Mutating a minibinder against a PIN domain nuclease

The target is a PIN domain nuclease from a Bacteroidota toxin-antitoxin system: MNYILDTHTLIWFMEGDVFLSTNAKTAREDEQNTKYVSTASLWEIAIKISLGKLLLKKPLEEFLDNLSQTNINILPLKFSHFLRISKLEFIHKDPFDRIIICQSLEENLRIIGKDPNFPAYGVNLFW

The starting binder has 65 residues: QYFEGLSESEMREILEGLLQEVIDYYEEGVEYKSEEEKERIRRAVRLIRRTFRIFKEAILAERLQ

This is the structural model for those sequences.
Amino acid sequence: MNYILDTHTLIWFMEGDVFLSTNAKTAREDEQNTKYVSTASLWEIAIKISLGKLLLKKPLEEFLDNLSQTNINILPLKFSHFLRISKLEFIHKDPFDRIIICQSLEENLRIIGKDPNFPAYGVNLFW
Amino acid sequence: QYFEGLSESEMREILEGLLQEVIDYYEEGVEYKSEEEKERIRRAVRLIRRTFRIFKEAILAERLQ
């Protein structure tokens, strides 16, 4: 299965959080699953830290170093993702969620997350 | 089709639209915030603009090759 993580799920994956569903934990541990995280999620994390709205268990540099040691692939932003977001129905305001939704649709990836806003976009949500 | 026939300036305009969407999201209601929060938002917007410039040039360089 090919997955893209939303930002909260990435943080929970990396910090070993008890808030992960059984399905999300199983998807994390199954080496046959291809897992992606968007550069948009990394961008959002850096912004929220600078705003004082997010505190990671480890400094951002260590968080990123730990991420590089996992089997989670970083999915770069492509122009096609941006073009799709310009056409995406404006159901909710979070631009990082909207980027991840567009990447999910464009790259045919299941989203690992529990955000109730996602199903309205017709994405394949897994939790 | 939309990769063909789009000029560099048209592609830059689309990318600027997303940048503005992100900035607007964080600046919403800023006039009602404390001076401390306004200053944090201003710093975050500068970070957003700087990092987006790097993304934009990388995306355009790959697409225009």
């Amino acid at each position: 299965m090919n997955y893209i993580l939303d930002t909260h799920t990435l943080i929970w994956f990396m910090e070993g959080d008890v808030f992960l569903s059984t399905n999300a934990k199983t998807a994390r541990e199954d080496e046959q699953n291809t897992k992606y995280v968007s550069t948009a999620s990394l961008w959002e994390i850096a912004i929220k830290i600078s705003l004082g709205k997010l505190l990671l268990k480890k400094p951002l540099e260590e968080f990123l170093d730990n991420l590089s040691q996992t089997n989670i692939n970083i999915l770069p932003l492509k122009f096609s993702h941006f073009l799709r977001i310009s056409k995406l129905e404006f159901i909710h305001k979070d631009p990082f969620d909207r980027i991840i939704i567009c990447q999910s649709l464009e790259e045919n990836l299941r989203i690992i997350g529990k955000d109730p806003n996602f199903p309205a976009y017709g994405v394949n949500l897994f939790w | 089709q939309y990769f063909e026939g789009l000029s560099e300036s048209e592609m830059r305009e689309i990318l600027e639209g997303l940048l503005q969407e992100v900035i607007d999201y964080y600046e919403e209601g800023v006039e009602y915030k404390s001076e401390e929060e306004k200053e944090r938002i201003r710093r975050a917007v500068r970070l957003i603009r700087r990092t987006f410039r790097i993304f934009k040039e990388a995306i355009l360089a790959e697409r225009l090759q």

The site is mostly helical. Target Phe79 and Phe82 lie toward one end and Ile47 and Leu51 toward the other, with Trp43 between them and a loop carrying Lys93 and Asp94 alongside. The binder covers this surface with two helices. All structures and binding effects here are computed, and none is measured. Each mutant is made from the working design, the best so far, and its mutations are kept only where stated.

1. Y26W+E28Q+I59R changes three binder contacts: Tyr26 against target Ile47, Leu51 and Phe96, Glu28 in a salt bridge with target Lys93, and Ile59 against target Leu77, Phe79 and Phe82. After these mutations, the predicted affinity is lower. No reliable pose emerges. The lost charge pair or an arginine on a hydrophobic patch could be responsible, but the effects cannot be separated.

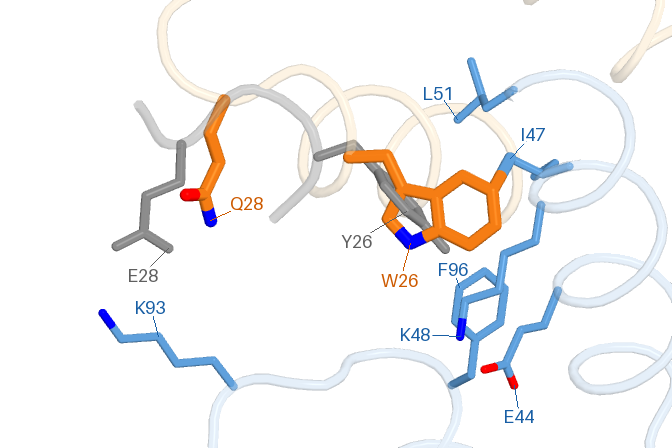
Y26W and E28Q near target Ile47, Leu51, Lys93 and Phe96, with old side chains gray, new ones orange and target residues blue. Dashes in these pictures mark polar contacts in a single prediction; the discussion ignores those that don't recur across predictions.

2. In Y2V+Y25V+L47Y, binder Tyr2 starts with no steady partner, Tyr25 lies on target Lys93, Asp94 and Pro95 and hydrogen-bonds to Asp94, and binder Leu47 meets target Ile47. This mutant seems, in the model, to bind less strongly than the working design. Its placement is uncertain, though valine is probably too short to replace Tyr25.

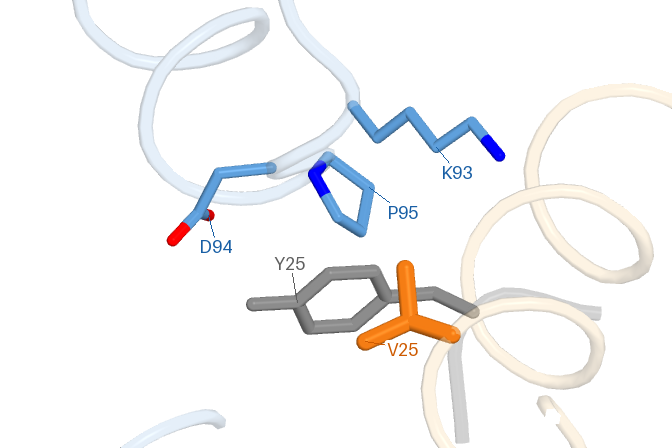
Y25V beside target Lys93, Asp94 and Pro95.

3. T51V replaces a threonine in the binder's second helix that hydrogen-bonds to target Trp43. Judged against the working design, it confers essentially no change in predicted binding. Valine packs against the same tryptophan, while binder Val22 loses touch with it. Nonpolar contact may make up for the hydrogen bond.

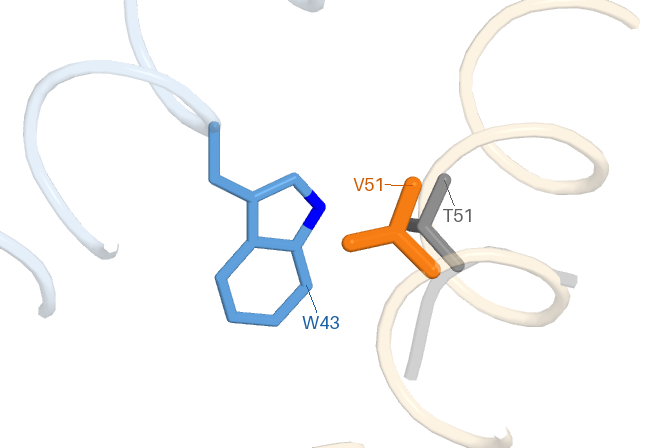
T51V beside target Trp43.

4. M11W+L15V+F52A alters binder Met11, on target Phe79; Leu15, on target Phe79 and Phe82; and Phe52, on target Trp43 and Phe82. The upshot is that it is predicted to bind worse. There is no dependable pose to inspect, but the two smaller side chains plausibly leave gaps against these rings.

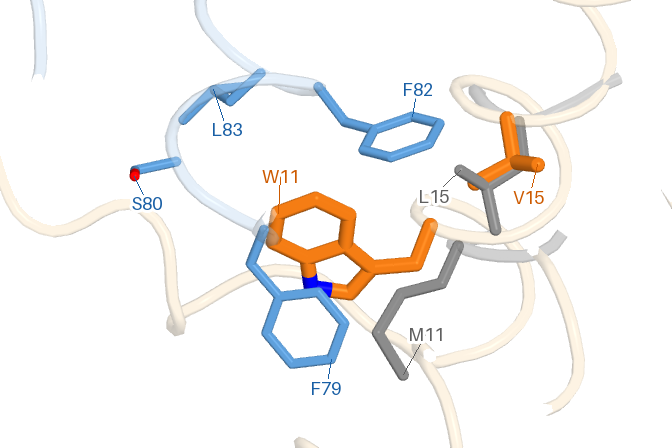
L15V and M11W near target Phe79, Phe82 and Leu83.

5. I59M changes only the residue late in the binder's second helix that touches target Leu77, Phe79 and Phe82. After I59M, the computed affinity is lower, and the binding geometry is unresolved. Methionine is also hydrophobic, so the branched shape of isoleucine may matter.

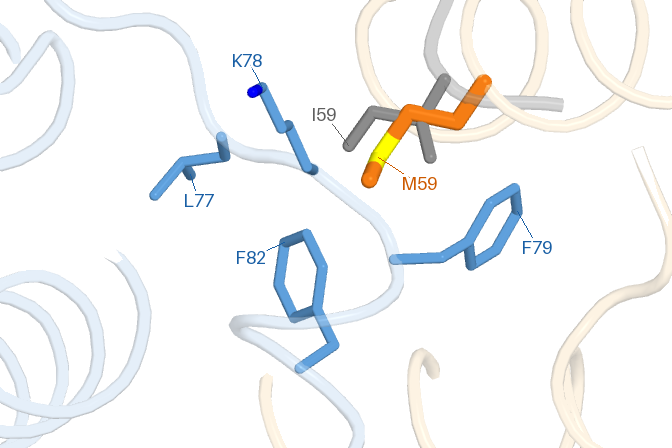
I59M near target Leu77, Phe79 and Phe82.

6. Y25E puts an acid in place of the binder tyrosine lying along target Lys93, Asp94 and Pro95. The prediction suggests weaker binding than the working design. The model settles on no clear arrangement, but losing the ring and bringing a negative charge near target Asp94 are both likely costs.

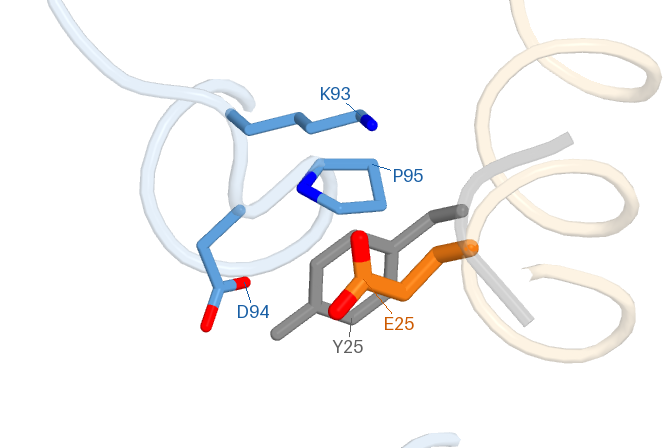
Y25E beside target Lys93, Asp94 and Pro95.

7. F55D replaces a ring in the binder's second helix that rests on target Trp43. Relative to the working design, it diminishes predicted binding. No trustworthy pose is available; presumably a short, charged side chain makes a poor cover for the indole.

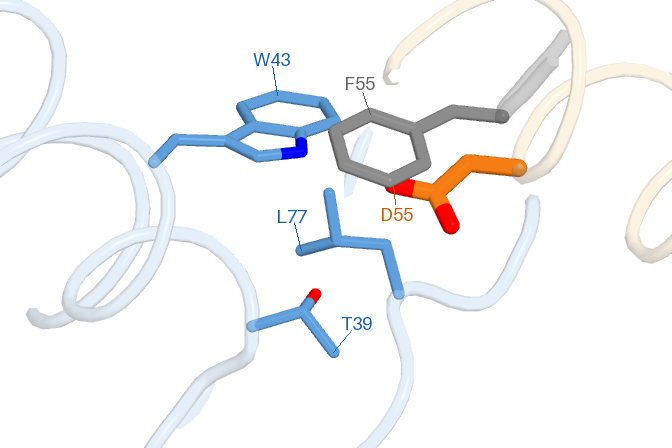
F55D near target Thr39, Trp43 and Leu77.

8. Y25L+Y26K+E37Y removes the binder's neighboring tyrosines, one on target Lys93 to Pro95 and the other on target Ile47, Leu51 and Phe96, along with Glu37, which grazes target Lys53. This one is predicted to bind far worse. Its contacts cannot be assigned with confidence. Stripping two adjacent rings from the interface could explain the size of the drop, although no mutation is isolated.

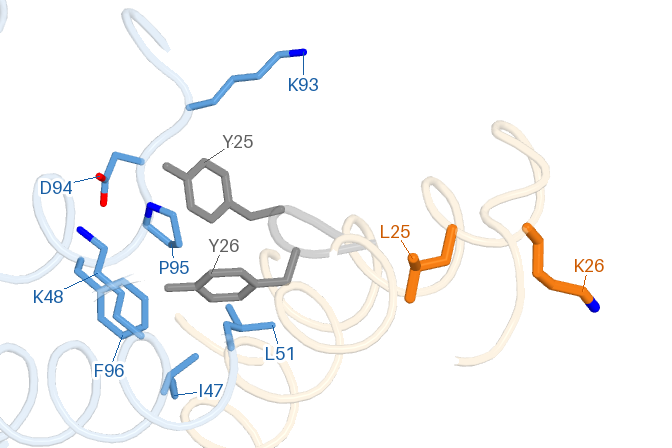
Y26K and Y25L, with the mutant laid onto the earlier design's pose, near target Ile47, Leu51, Asp94, Pro95 and Phe96.

9. L18F enlarges a leucine in the binder's first helix that sits against target Phe82, Ile85 and Ile99. After L18F, the predicted affinity is much higher, and this becomes the working design. Phe18 keeps those partners and also reaches target Pro95, suggesting that the ring fills a hydrophobic hollow more completely. Binder Ile14 gains target Leu83 and binder Glu21 gains target Phe90, while binder Ile59 loses target Leu77.

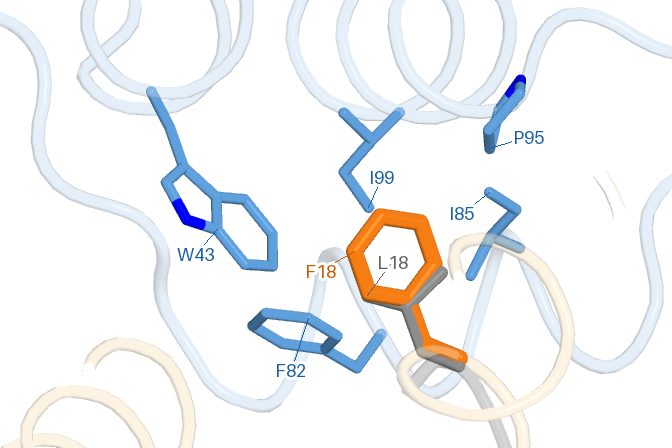
L18F among target Phe82, Ile85, Pro95 and Ile99.

10. I14Q puts an amide in the binder's first helix, where isoleucine touches target Phe79, Phe82 and Leu83. The modelled mutant appears to bind less strongly than the working design. Glutamine keeps target Phe79 and hydrogen-bonds to target Ser86, but that bond apparently does not repay the lost hydrophobic packing.

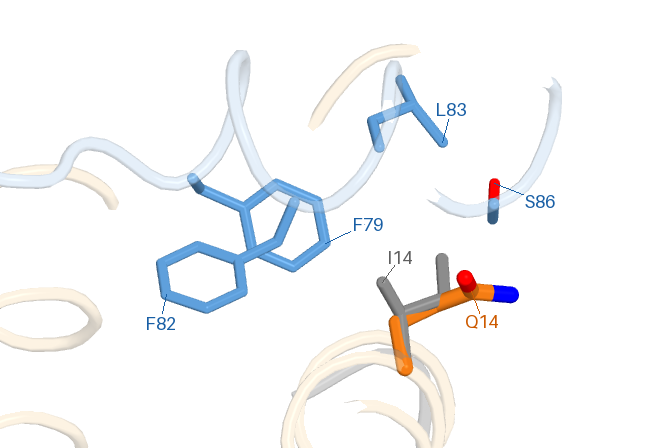
I14Q near target Phe79, Phe82, Leu83 and Ser86.

11. Y25E, now alongside Phe18, again replaces the binder tyrosine that lies on target Lys93 to Pro95 and hydrogen-bonds to Asp94. Judged against the working design, it weakens predicted binding. Glutamate retains only target Pro95, and the salt bridge from binder Glu28 to target Lys93 also goes. The tyrosine probably steadies this whole edge of the interface.

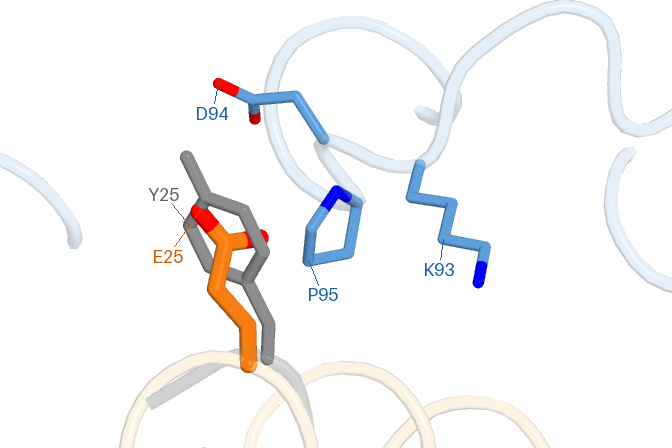
Y25E with target Lys93, Asp94 and Pro95.

12. A44R lengthens a small residue in the binder's second helix that touches target Leu51. Here the expected binding is far worse. Arginine still meets that leucine, so the contacts do not explain the loss. One possibility is that its bulk and charge are costly where a methyl group fits.

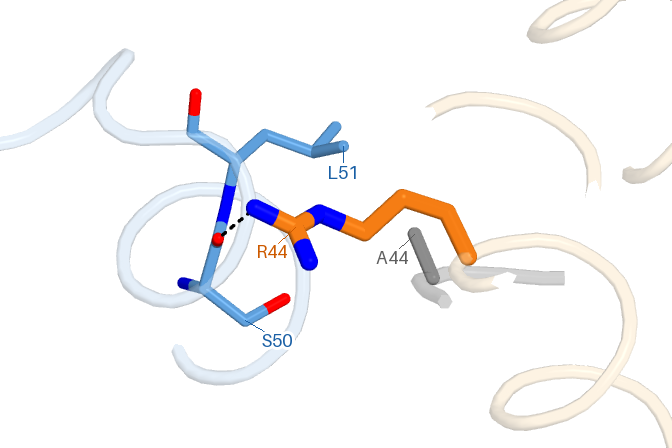
A44R beside target Ser50 and Leu51.

13. F3W enlarges a ring in the binder's opening loop, currently against target Phe79 and Leu83. After F3W, the predicted affinity is about the same. Tryptophan keeps only target Phe79, while binder Phe18 picks up target Trp43, and these changes may offset each other.

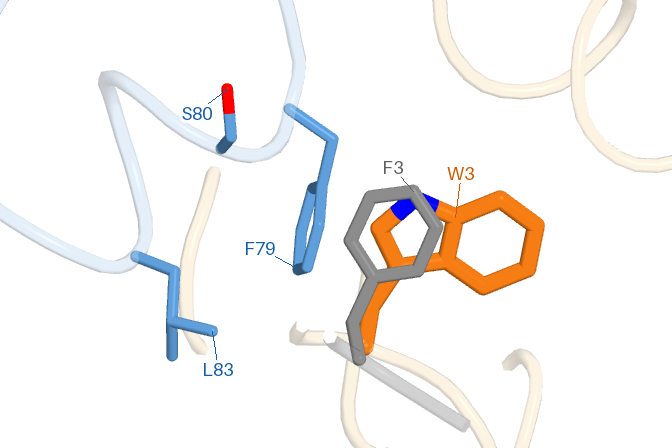
F3W near target Phe79, Ser80 and Leu83.

14. F18M substitutes a flexible chain for the binder ring among target Phe82, Ile85, Pro95 and Ile99. It seems from the prediction to bind less strongly than the working design. Methionine keeps the same partners, and contacts even appear elsewhere: binder Glu4 forms a salt bridge with target Lys87, and binder Phe55 and Ile59 reach target Thr39 and Leu77, respectively. Contacts alone therefore miss the cause; a rigid ring may fill the hollow better than either methionine or leucine.

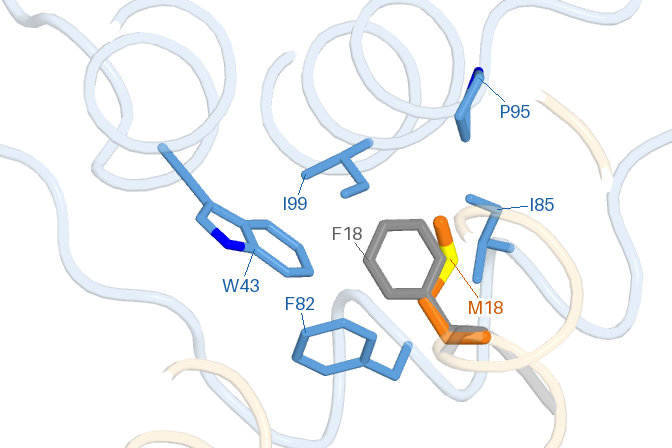
F18M among target Phe82, Ile85, Pro95 and Ile99.

15. M11W, on its own this time, replaces the methionine in the binder's first helix that lies on target Phe79. Compared with the working design, it reduces computed binding. Tryptophan still touches that ring and binder Ile14 gains target Ser86, but binder Leu15 loses target Phe79. The bulky indole may disturb its neighbor's packing.

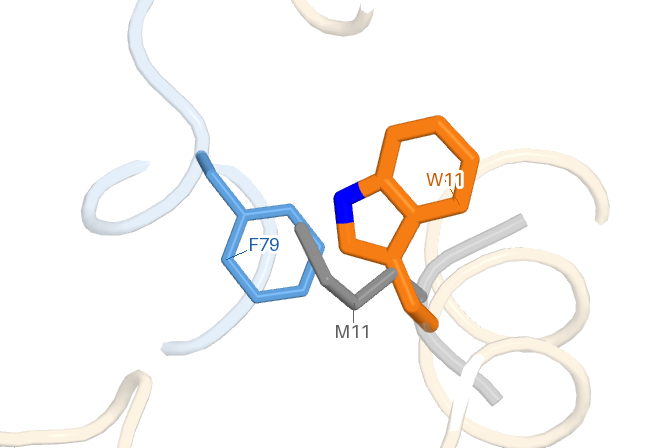
M11W beside target Phe79.

16. Y2L changes a residue in the binder's opening loop with no lasting target contact. The result is about the same predicted binding. Leucine finds no steady partner either, as one would expect outside the interface.

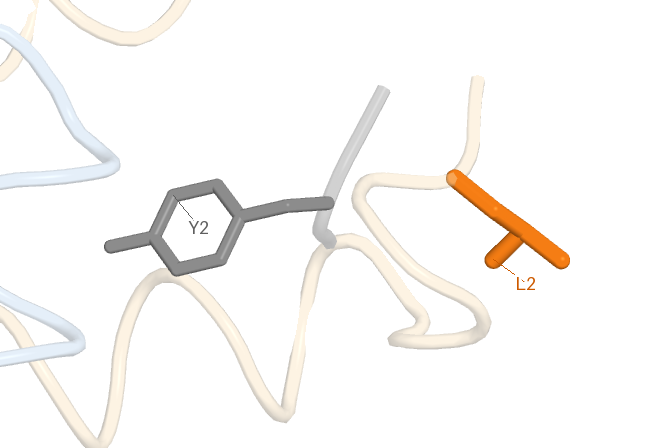
Y2L, with the old binder laid onto the new pose and no target residue near enough to draw.

17. Y26F+F55M+R63A alters binder Tyr26, on target Ile47, Leu51 and Phe96; Phe55, on target Trp43; and Arg63, which brushes target Phe79. After these mutations, the predicted affinity is higher, and all three join the working design. Binder Phe26 keeps its partners and adds target Lys48, Met55 stays on target Trp43, and Ala63 remains marginal. Binder Tyr25 gains target Phe96 as Val22 loses it, and binder Ile59 regains target Leu77. Dropping the hydroxyl at position 26 may suit that largely nonpolar patch, but the credit belongs to the set.

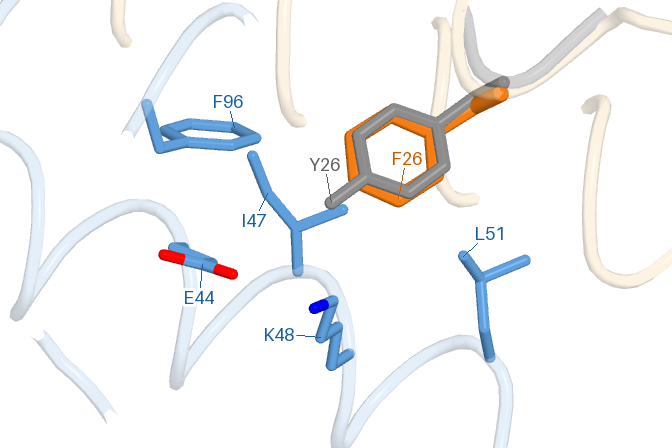
Y26F near target Ile47, Lys48, Leu51 and Phe96.

18. F52L shrinks the residue in the binder's second helix that spans target Trp43 and Phe82. The mutant is expected to bind less strongly than the working design. Leucine reaches only the tryptophan, which loses its packing with binder Val22 and Ile48 and its hydrogen bond to binder Thr51. Binder Ile14 and Ala63 gain target Ser86 and Phe79, respectively, apparently without compensating. The ring likely supports the packing around target Trp43.

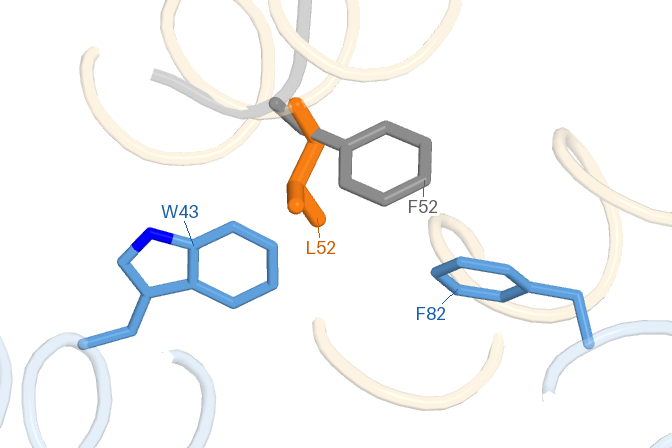
F52L beside target Trp43 and Phe82.

19. R40Q neutralizes an arginine in the binder's second helix that leans on target Leu51. Judged against the working design, it leaves predicted binding about unchanged. Glutamine only skims the leucine, suggesting that this contact contributes little, and Arg40 stays.

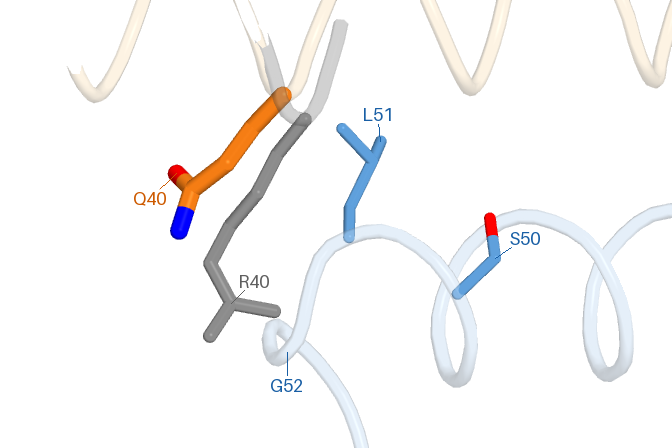
R40Q near target Ser50, Leu51 and Gly52.

The best design overall carries L18F+Y26F+F55M+R63A, has a confidently modelled interface, and is predicted to bind far better than the start: QYFEGLSESEMREILEGFLQEVIDYFEEGVEYKSEEEKERIRRAVRLIRRTFRIMKEAILAEALQ

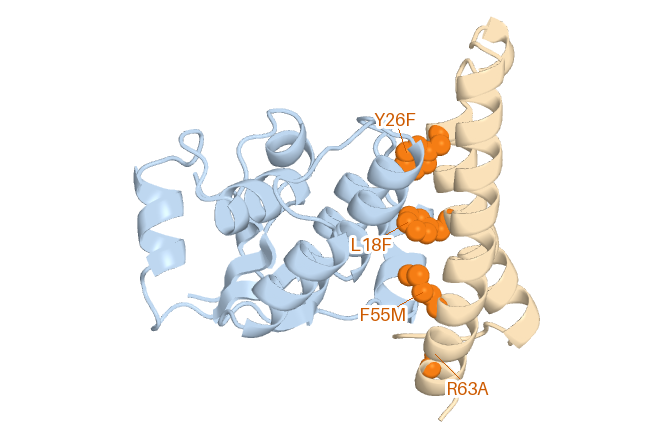
The final complex, with the target pale blue, the binder pale orange and side chains that differ from the start as orange spheres.

The predictions favor a binder that fits hydrophobic side chains closely to this surface. The clearest preference is for phenylalanine at binder position 18, over leucine or methionine, against target Phe82, Ile85, Pro95 and Ile99. They also favor binder Tyr25 along target Lys93 to Pro95, Phe52 across target Trp43 and Phe82, and branched isoleucines at binder positions 14 and 59 against target Phe79 and Phe82. Binder Phe26 and Met55 offer nonpolar surfaces to target Ile47 and Trp43, respectively, though their advantage is seen only together with Ala63.

Binder positions 2, 3, 40 and 51 tolerate the single mutations tried. The predictions disfavor acids at 25 and 55, glutamine at 14, tryptophan at 11 and especially arginine in place of the small Ala44. At this site, a new hydrogen bond or salt bridge appears to be a poor trade for well-fitted packing.